Target, a helix-turn-helix domain-containing protein from Alphaproteobacteria, numbered in sequence: MTDDAEIRAQTAREVCPFLSAKQTAFHLGISPNTLRGMRLAGKGPKARRHGHNWRYHIDDIETWSLARSGGEDDA
Starting binder, a nanobody numbered in sequence from its first residue: EVQLVESGGGLVQAGESLRLSCAASGSTSSILVMGWYRQPPGKQREGVAAIFRSGRTIYAESVKGRFAISKANAKNTVYLQMNSLRPEDTAVYYCKVSTIEGPYWGQGTQVTVSS

This is the structural model for those sequences.
Amino acid sequence: MTDDAEIRAQTAREVCPFLSAKQTAFHLGISPNTLRGMRLAGKGPKARRHGHNWRYHIDDIETWSLARSGGEDDA
Amino acid sequence: EVQLVESGGGLVQAGESLRLSCAASGSTSSILVMGWYRQPPGKQREGVAAIFRSGRTIYAESVKGRFAISKANAKNTVYLQMNSLRPEDTAVYYCKVSTIEGPYWGQGTQVTVSS
């Protein structure tokens, strides 16, 4: 079994904790258009501008997801 | 790629405590966040608690002060200590882990709190 320090080191080497808008939408179970709409309305997970693209830190995605009681389901 | 096994659910009376466990296996080095969601009868799934790689925790307002999330990194296991349980805490509780590739969900464990 790996210890906590090993896990953190492996994560830093192997994955970027920032997700694209498309990846974020997938994580939240919503469409990319819905995510964009939330961002434009000042809602949704904290978004960060990175060049010409928007990026989302996994912690901010999960913080937003958890804070929503009952989830928002746009059929 | 990640498999989750939940345990610890059951039937308890209001005011009692339960501890849920969720053991992760498979590609566990990719796990960035671990947490718990619940689905009350006839309602949509809602967030309960999460623990980040840093050890930081967050909770839904409805459970703050009553529930505590923790993890044992060496065992890739997340725990949810549920104290002062109320009938409205009745739900199927789901373990969730988040990786860059997507979320993984457990199959759920029933918690029923009778008055």

The structures and binding outcomes described here are all computed by a structural model; they are likely to hold, but none has been verified by measurement.

The first mutant carried L32M + I58V, in CDR1 and CDR2 of the binder. It was predicted to bind about as well as the starting design, which remained the incumbent. Leu32 had packed against the target's Ile58, and Met32 kept that contact while adding Val15 and Pro17. The binder's Ile58 had packed on Thr63 and Leu66 of a target helix, and the shorter Val58 only grazed them. A gain at one site may have offset a loss at the other, though the pair was not separated.

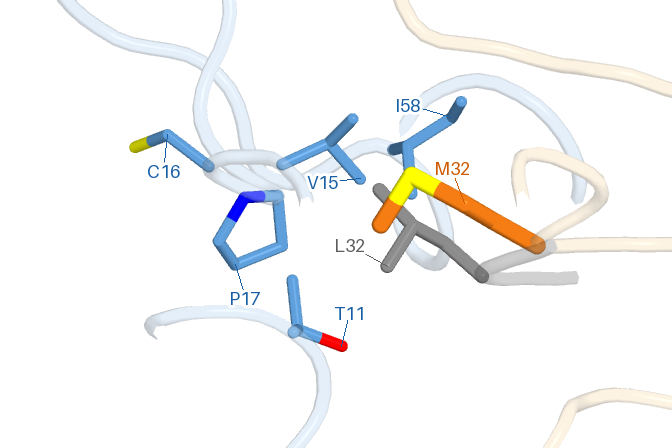
Close-up of the L32M swap, with the old side chain in gray, the new one in orange and the target's Thr11, Val15, Cys16, Pro17 and Ile58 in blue. The close-ups each come from a single predicted structure, whose polar contacts are dashed; the discussion ignores those that don't recur across predictions.

The next mutant combined S29L in CDR1 with Y59W beside CDR2, and its predicted binding was essentially unchanged, so the incumbent stayed. Neither Ser29 nor Leu29 made a steady contact with the target, and residue 59 lightly touched the target's Leu66 both as Tyr and as Trp. Both swaps added hydrophobic bulk, but at positions that contribute little, which probably explains the flat result.

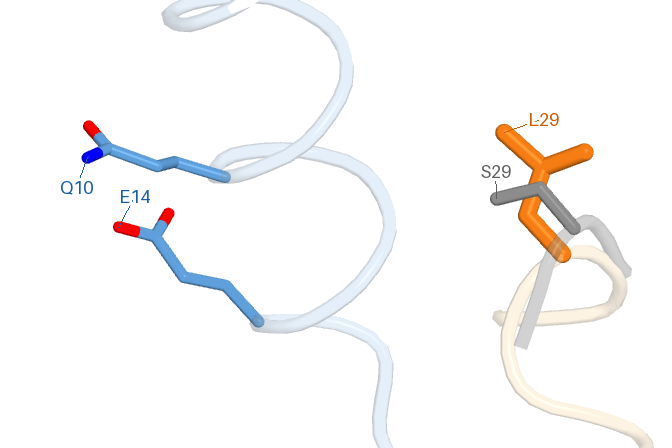
Close-up of the S29L swap, with the target's Gln10 and Glu14 drawn.

F52W, a single swap in CDR2, is expected to make a weaker binder than the incumbent, which was kept. Phe52 had packed on the target's Asp59, on the helix that also carries Glu62 and Thr63. Trp52 could not be placed with confidence, so its contacts are unknown. Trp is also aromatic but larger, and the added size may not have suited the site.

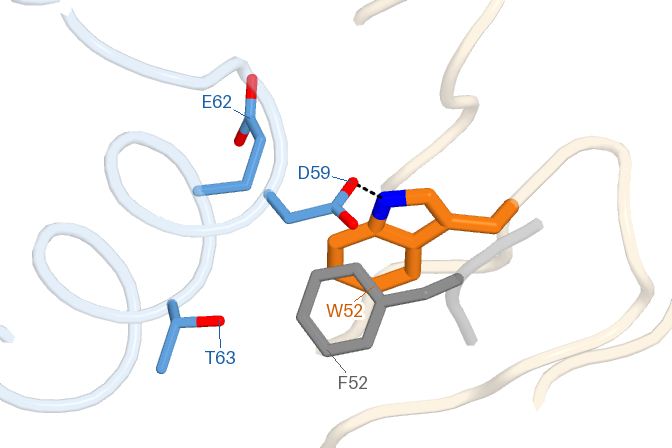
Close-up of the F52W swap, with the target's Asp59, Glu62 and Thr63 drawn.

S98Y, in CDR3, was predicted to weaken binding by a large margin, and the incumbent was unchanged. Ser98 had packed on the target's Ile58 and Glu62 and hydrogen-bonded to Glu62. The model gave no reliable position for Tyr98, so the fate of those contacts is unclear. A likely reason is size: a small polar residue was exchanged for a bulky aromatic one.

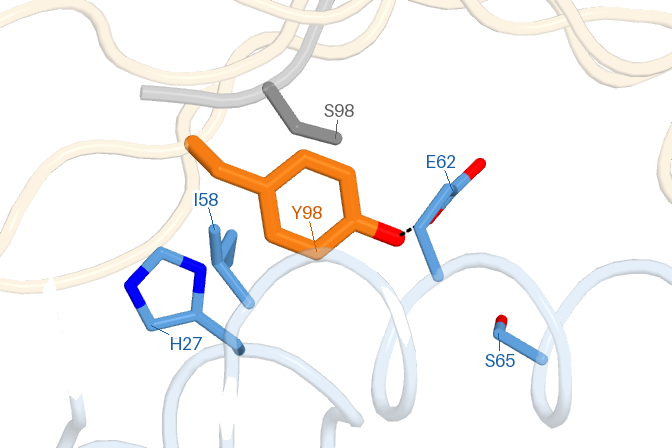
Close-up of the S98Y swap, with the target's His27, Ile58, Glu62 and Ser65 drawn.

F52N returned to position 52 and is expected to be a much weaker binder than the incumbent, which again stood. Phe52's packing on the target's Asp59 was the contact at stake, and Asn52 was not confidently positioned. Asn is smaller and polar and has no aromatic ring, so it probably could not replace the broad surface that Phe offers.

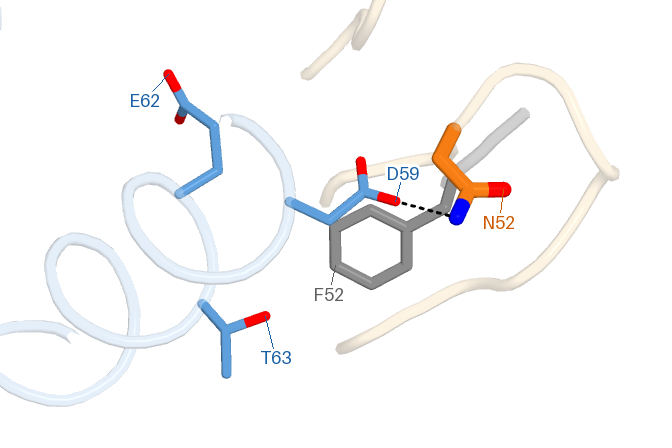
Close-up of the F52N swap, with the target's Asp59, Glu62 and Thr63 drawn.

I100S, near the tip of CDR3, left predicted binding about level, and the incumbent was retained. Ile100 had packed on the target's Val15 and Pro17, while its backbone hydrogen-bonded to His27. Ser100 lost that packing, and its backbone bonded to the target's Gln23 instead. The backbone bond from the binder's Gly102 to His27 also disappeared. The contacts alone would suggest a loss, so they do not explain why the prediction held steady.

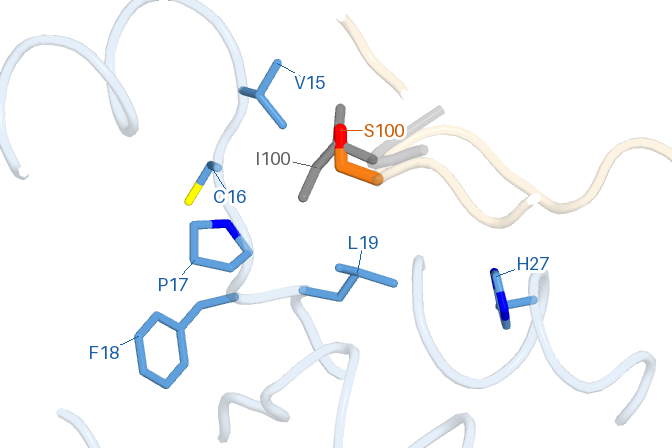
Close-up of the I100S swap, with the target's Val15, Cys16, Pro17, Phe18, Leu19 and His27 drawn.

S98N was predicted to strengthen binding, and this mutant became the new incumbent. Asn98 kept Ser98's packing on the target's Ile58 and its hydrogen bond to Glu62. Around it, Tyr37 and Phe52 of the binder now packed on Glu62, and Leu32 on Pro17, although the backbone bond from Ile100 to His27 was lost. Asn is polar like Ser but slightly larger, which may have let it fill the site better without giving up the bond to Glu62.

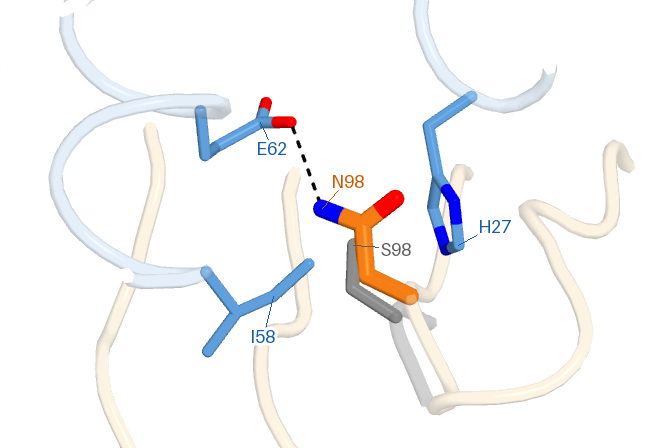
Close-up of the S98N swap, with the target's His27, Ile58 and Glu62 drawn.

F52K, tried on the updated design, is expected to bind far more weakly, and the incumbent was kept. Phe52 now packed on both Asp59 and Glu62 of the target. Both are acidic, so a positive Lys might look attractive here, yet Lys52 had no dependable placement and no salt bridge can be claimed for it. The charge evidently did not make up for the lost aromatic ring in the prediction.

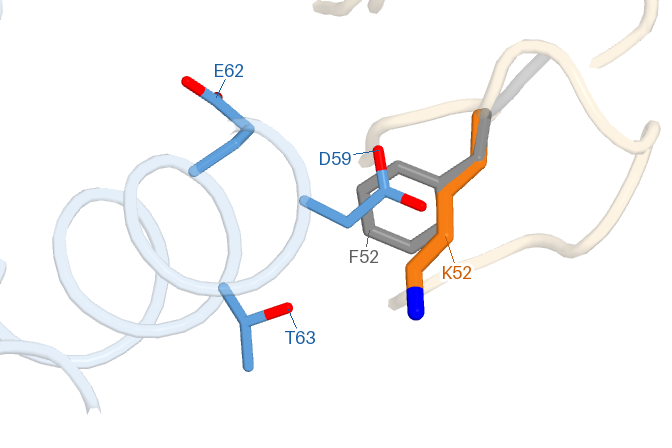
Close-up of the F52K swap, the variant laid onto the earlier design's pose, with the target's Asp59, Glu62 and Thr63 drawn.

F52H was likewise predicted to weaken binding greatly, leaving the incumbent in place. Phe52's packing on the target's Asp59 and Glu62 was again what the swap put at risk, and the model was unsure where His52 would lie. His keeps an aromatic ring, but a smaller and more polar one, which was probably a poor substitute for Phe's hydrophobic face.

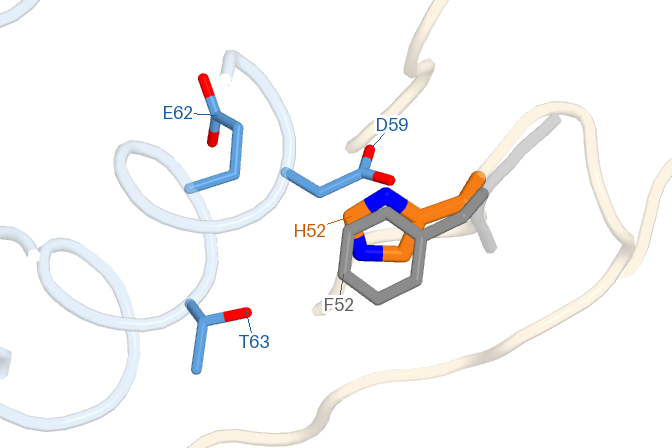
Close-up of the F52H swap, with the target's Asp59, Glu62 and Thr63 drawn.

I100R is expected to be a stronger binder than the incumbent, and it took over that role. In the incumbent, Ile100 had only packed on the target's Pro17. The side chain of Arg100 instead hydrogen-bonded to the backbone of the target's Arg13, Cys16 and Phe18 and packed on Glu14 and Cys16, while its own backbone bonded to His27. Leu32 lost its contact with Pro17. The long, positively charged side chain probably suited a site with exposed backbone polar groups and an acidic neighbor, Glu14.

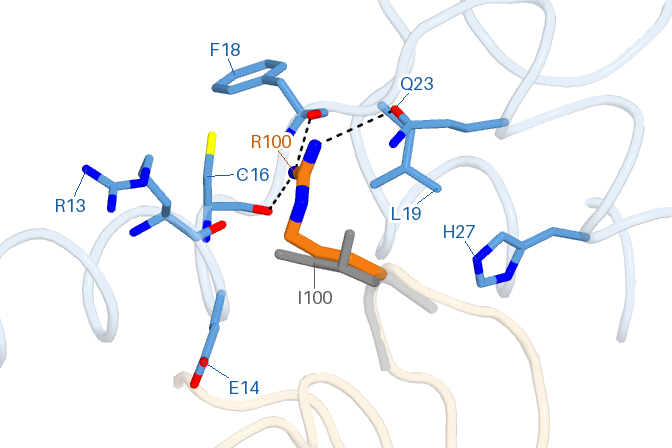
Close-up of the I100R swap, the old binder laid onto the new pose, with the target's Arg13, Glu14, Cys16, Phe18, Leu19, Gln23 and His27 drawn.

S30Y, in CDR1, made no real difference to predicted binding, and the incumbent was not replaced. Ser30 had only brushed the target's Val15, whereas Tyr30 packed on Glu14, on the same helix. The larger aromatic side chain reached more of the target, but that one contact was apparently not worth much by itself.

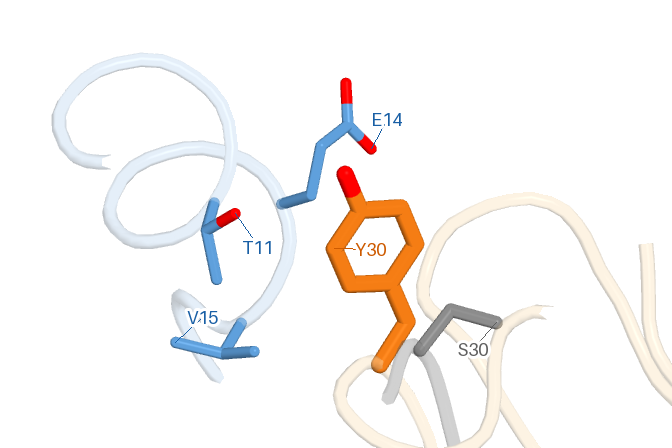
Close-up of the S30Y swap, with the target's Thr11, Glu14 and Val15 drawn.

N98H was predicted to weaken binding severely, so the incumbent, with Asn98, was kept. His98 retained the packing on the target's Ile58 and the hydrogen bond to Glu62, and even added packing on His27. Elsewhere, Arg100 lost its bond to the backbone of Arg13, while the binder's Glu46 gained packing on Ser69. The local contacts do not account for so large a drop; the bulk of the aromatic ring may have strained the site.

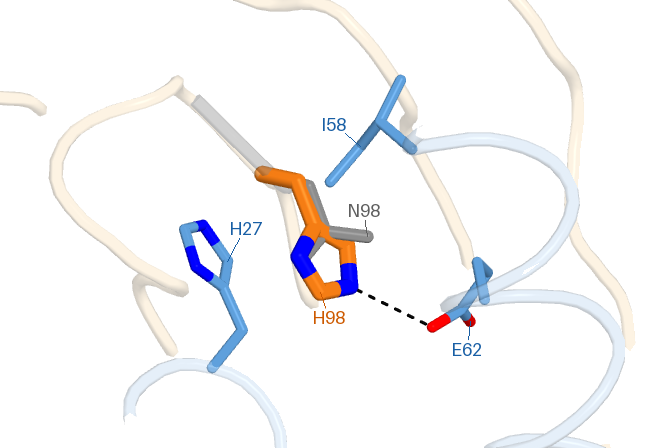
Close-up of the N98H swap, with the target's His27, Ile58 and Glu62 drawn.

S30Y + T99L, joining CDR1 and CDR3 swaps, is expected to bind more strongly than the incumbent and replaced it. Tyr30 packed on the target's Thr11 and Glu14, where Ser30 had merely skimmed Val15. Residue 99 bonded to His27 through its backbone both as Thr and as Leu. Because S30Y alone had been neutral, T99L or the pairing probably mattered, but T99L was not tested alone and its contacts show no reason for the gain.

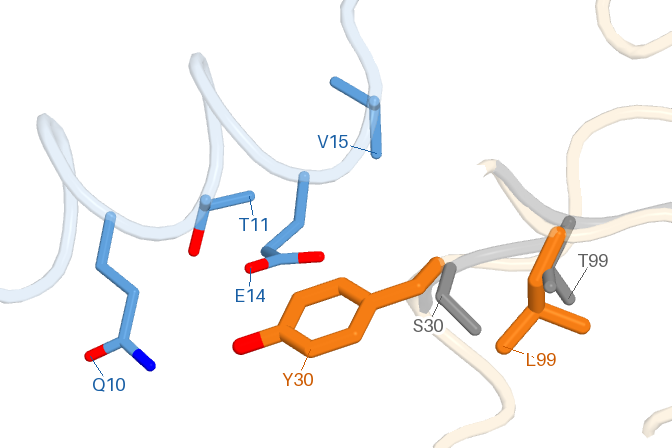
Close-up of the S30Y + T99L swaps, with the target's Gln10, Thr11, Glu14 and Val15 drawn.

G102A + P103K, at the end of CDR3, was predicted to weaken binding, and the incumbent stayed. Gly102's backbone bond to the target's His27 gave way to a faint touch from Ala102. Pro103 had packed on His27; Lys103 hydrogen-bonded to the backbone of Phe26 and His27, packed on Phe26 and formed a salt bridge with Asp74. Asn98 lost its packing on Ile58 but bonded to His27. New contacts thus came with a poorer prediction, perhaps because the loop's established arrangement was disturbed; the two swaps cannot be judged separately.

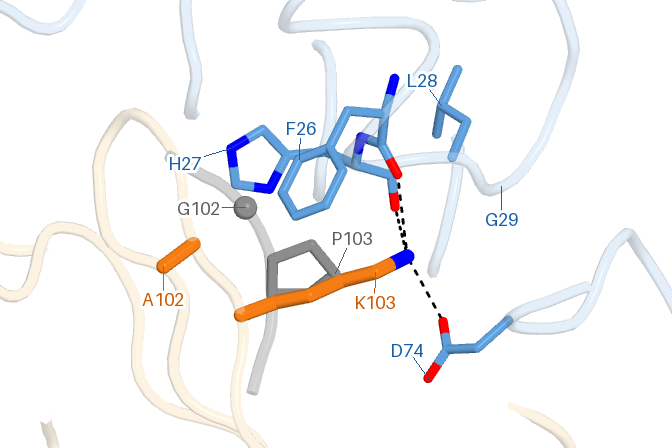
Close-up of the G102A + P103K swaps, with the target's Phe26, His27, Leu28, Gly29 and Asp74 drawn.

L99H is expected to make a far weaker binder, and the incumbent kept its Leu99. The backbone bond from residue 99 to the target's His27 survived. The losses lay elsewhere: Tyr30 and Arg100 no longer packed on Glu14, and Arg100 lost its bond to the backbone of Arg13. How His99 caused this is not evident from the contacts, though His is more polar than Leu.

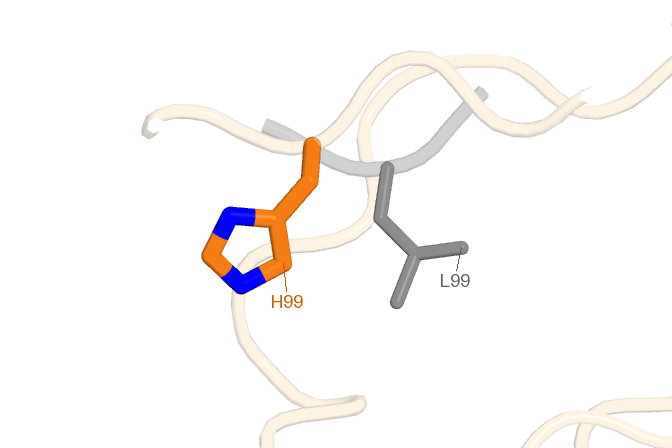
Close-up of the L99H swap; no target residue lies close enough to be drawn.

F52I + I58A, both in CDR2, was predicted to weaken binding by a wide margin, and the incumbent was unaffected. Phe52 had packed on the target's Asp59 and Glu62, and the binder's Ile58 on Thr63 and Leu66. Neither replacement was placed reliably. Both swaps reduced hydrophobic bulk, a plausible cause of the loss, but their shares cannot be divided.

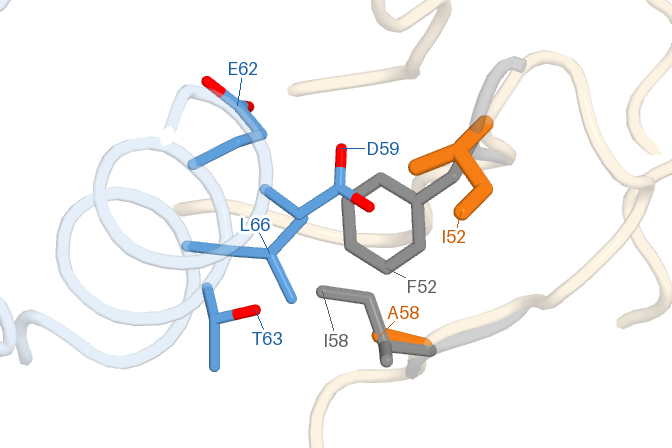
Close-up of the F52I + I58A swaps, the variant laid onto the earlier design's pose, with the target's Asp59, Glu62, Thr63 and Leu66 drawn.

F52Q + R100L is also expected to be a much weaker binder, so the incumbent again remained. The swaps put at risk Phe52's packing on Asp59 and Glu62 and Arg100's bonds to the backbone of Arg13, Cys16 and Phe18. The model settled on no clear position for either new side chain. Gln lacks Phe's ring and Leu cannot hydrogen-bond through its side chain, so either swap, or both, may have been responsible.

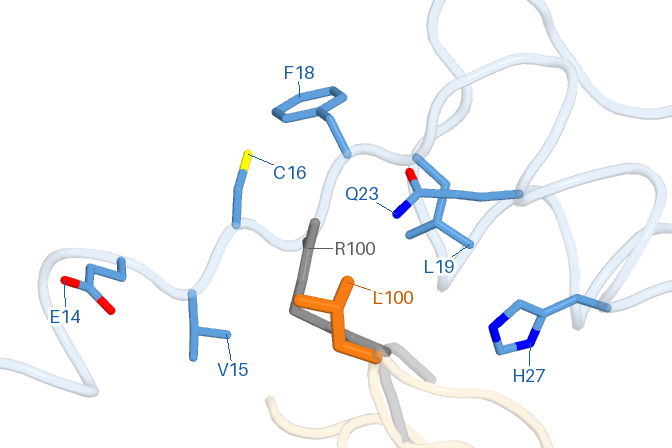
Close-up of the R100L swap, with the target's Glu14, Val15, Cys16, Phe18, Leu19, Gln23 and His27 drawn.

The best design overall was therefore the S30Y + T99L mutant, which also carried S98N and I100R. It is predicted to bind far more strongly than the starting nanobody, and its interface was modelled with confidence.

Final binder: EVQLVESGGGLVQAGESLRLSCAASGSTSYILVMGWYRQPPGKQREGVAAIFRSGRTIYAESVKGRFAISKANAKNTVYLQMNSLRPEDTAVYYCKVNLREGPYWGQGTQVTVSS

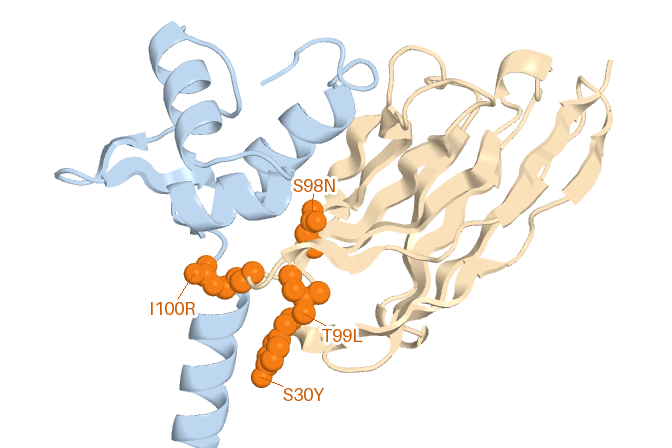
The whole final complex, with the target in pale blue, the binder in pale orange and the side chains that differ from the start shown as orange spheres.

Taken together, the predictions favor a binder that sets an aromatic CDR2 residue against the target helix bearing Asp59 and Glu62. Phe was the best choice tried at position 52: Trp was worse, and Asn, Lys and His were much worse. Ile and Gln also failed there, though each came with a second swap. Position 98 calls for a small polar side chain that can hydrogen-bond to Glu62; Asn was preferred to Ser, while the bulkier Tyr and His are best avoided.

At position 100, Arg was favored for reaching the backbone of Arg13, Cys16 and Phe18 beside Glu14. Ile and Ser were about equal to each other in the starting design, and Leu was tried only alongside F52Q. Leu at position 99 looks favorable and His does not, although the benefit of Leu was seen only together with Tyr30, which was neutral alone. Gly102 and Pro103, which lie against His27, are better left as they are, with the caveat that they were changed only as a pair. The binder's Ile58 tolerated Val when L32M came with it, but the loss with Ala is tied up with F52I. Lys96, which forms a salt bridge with Glu62, was never varied; keeping it is sensible but untested. New contacts alone are a poor guide, since N98H and G102A + P103K both gained some and were still predicted to bind less well.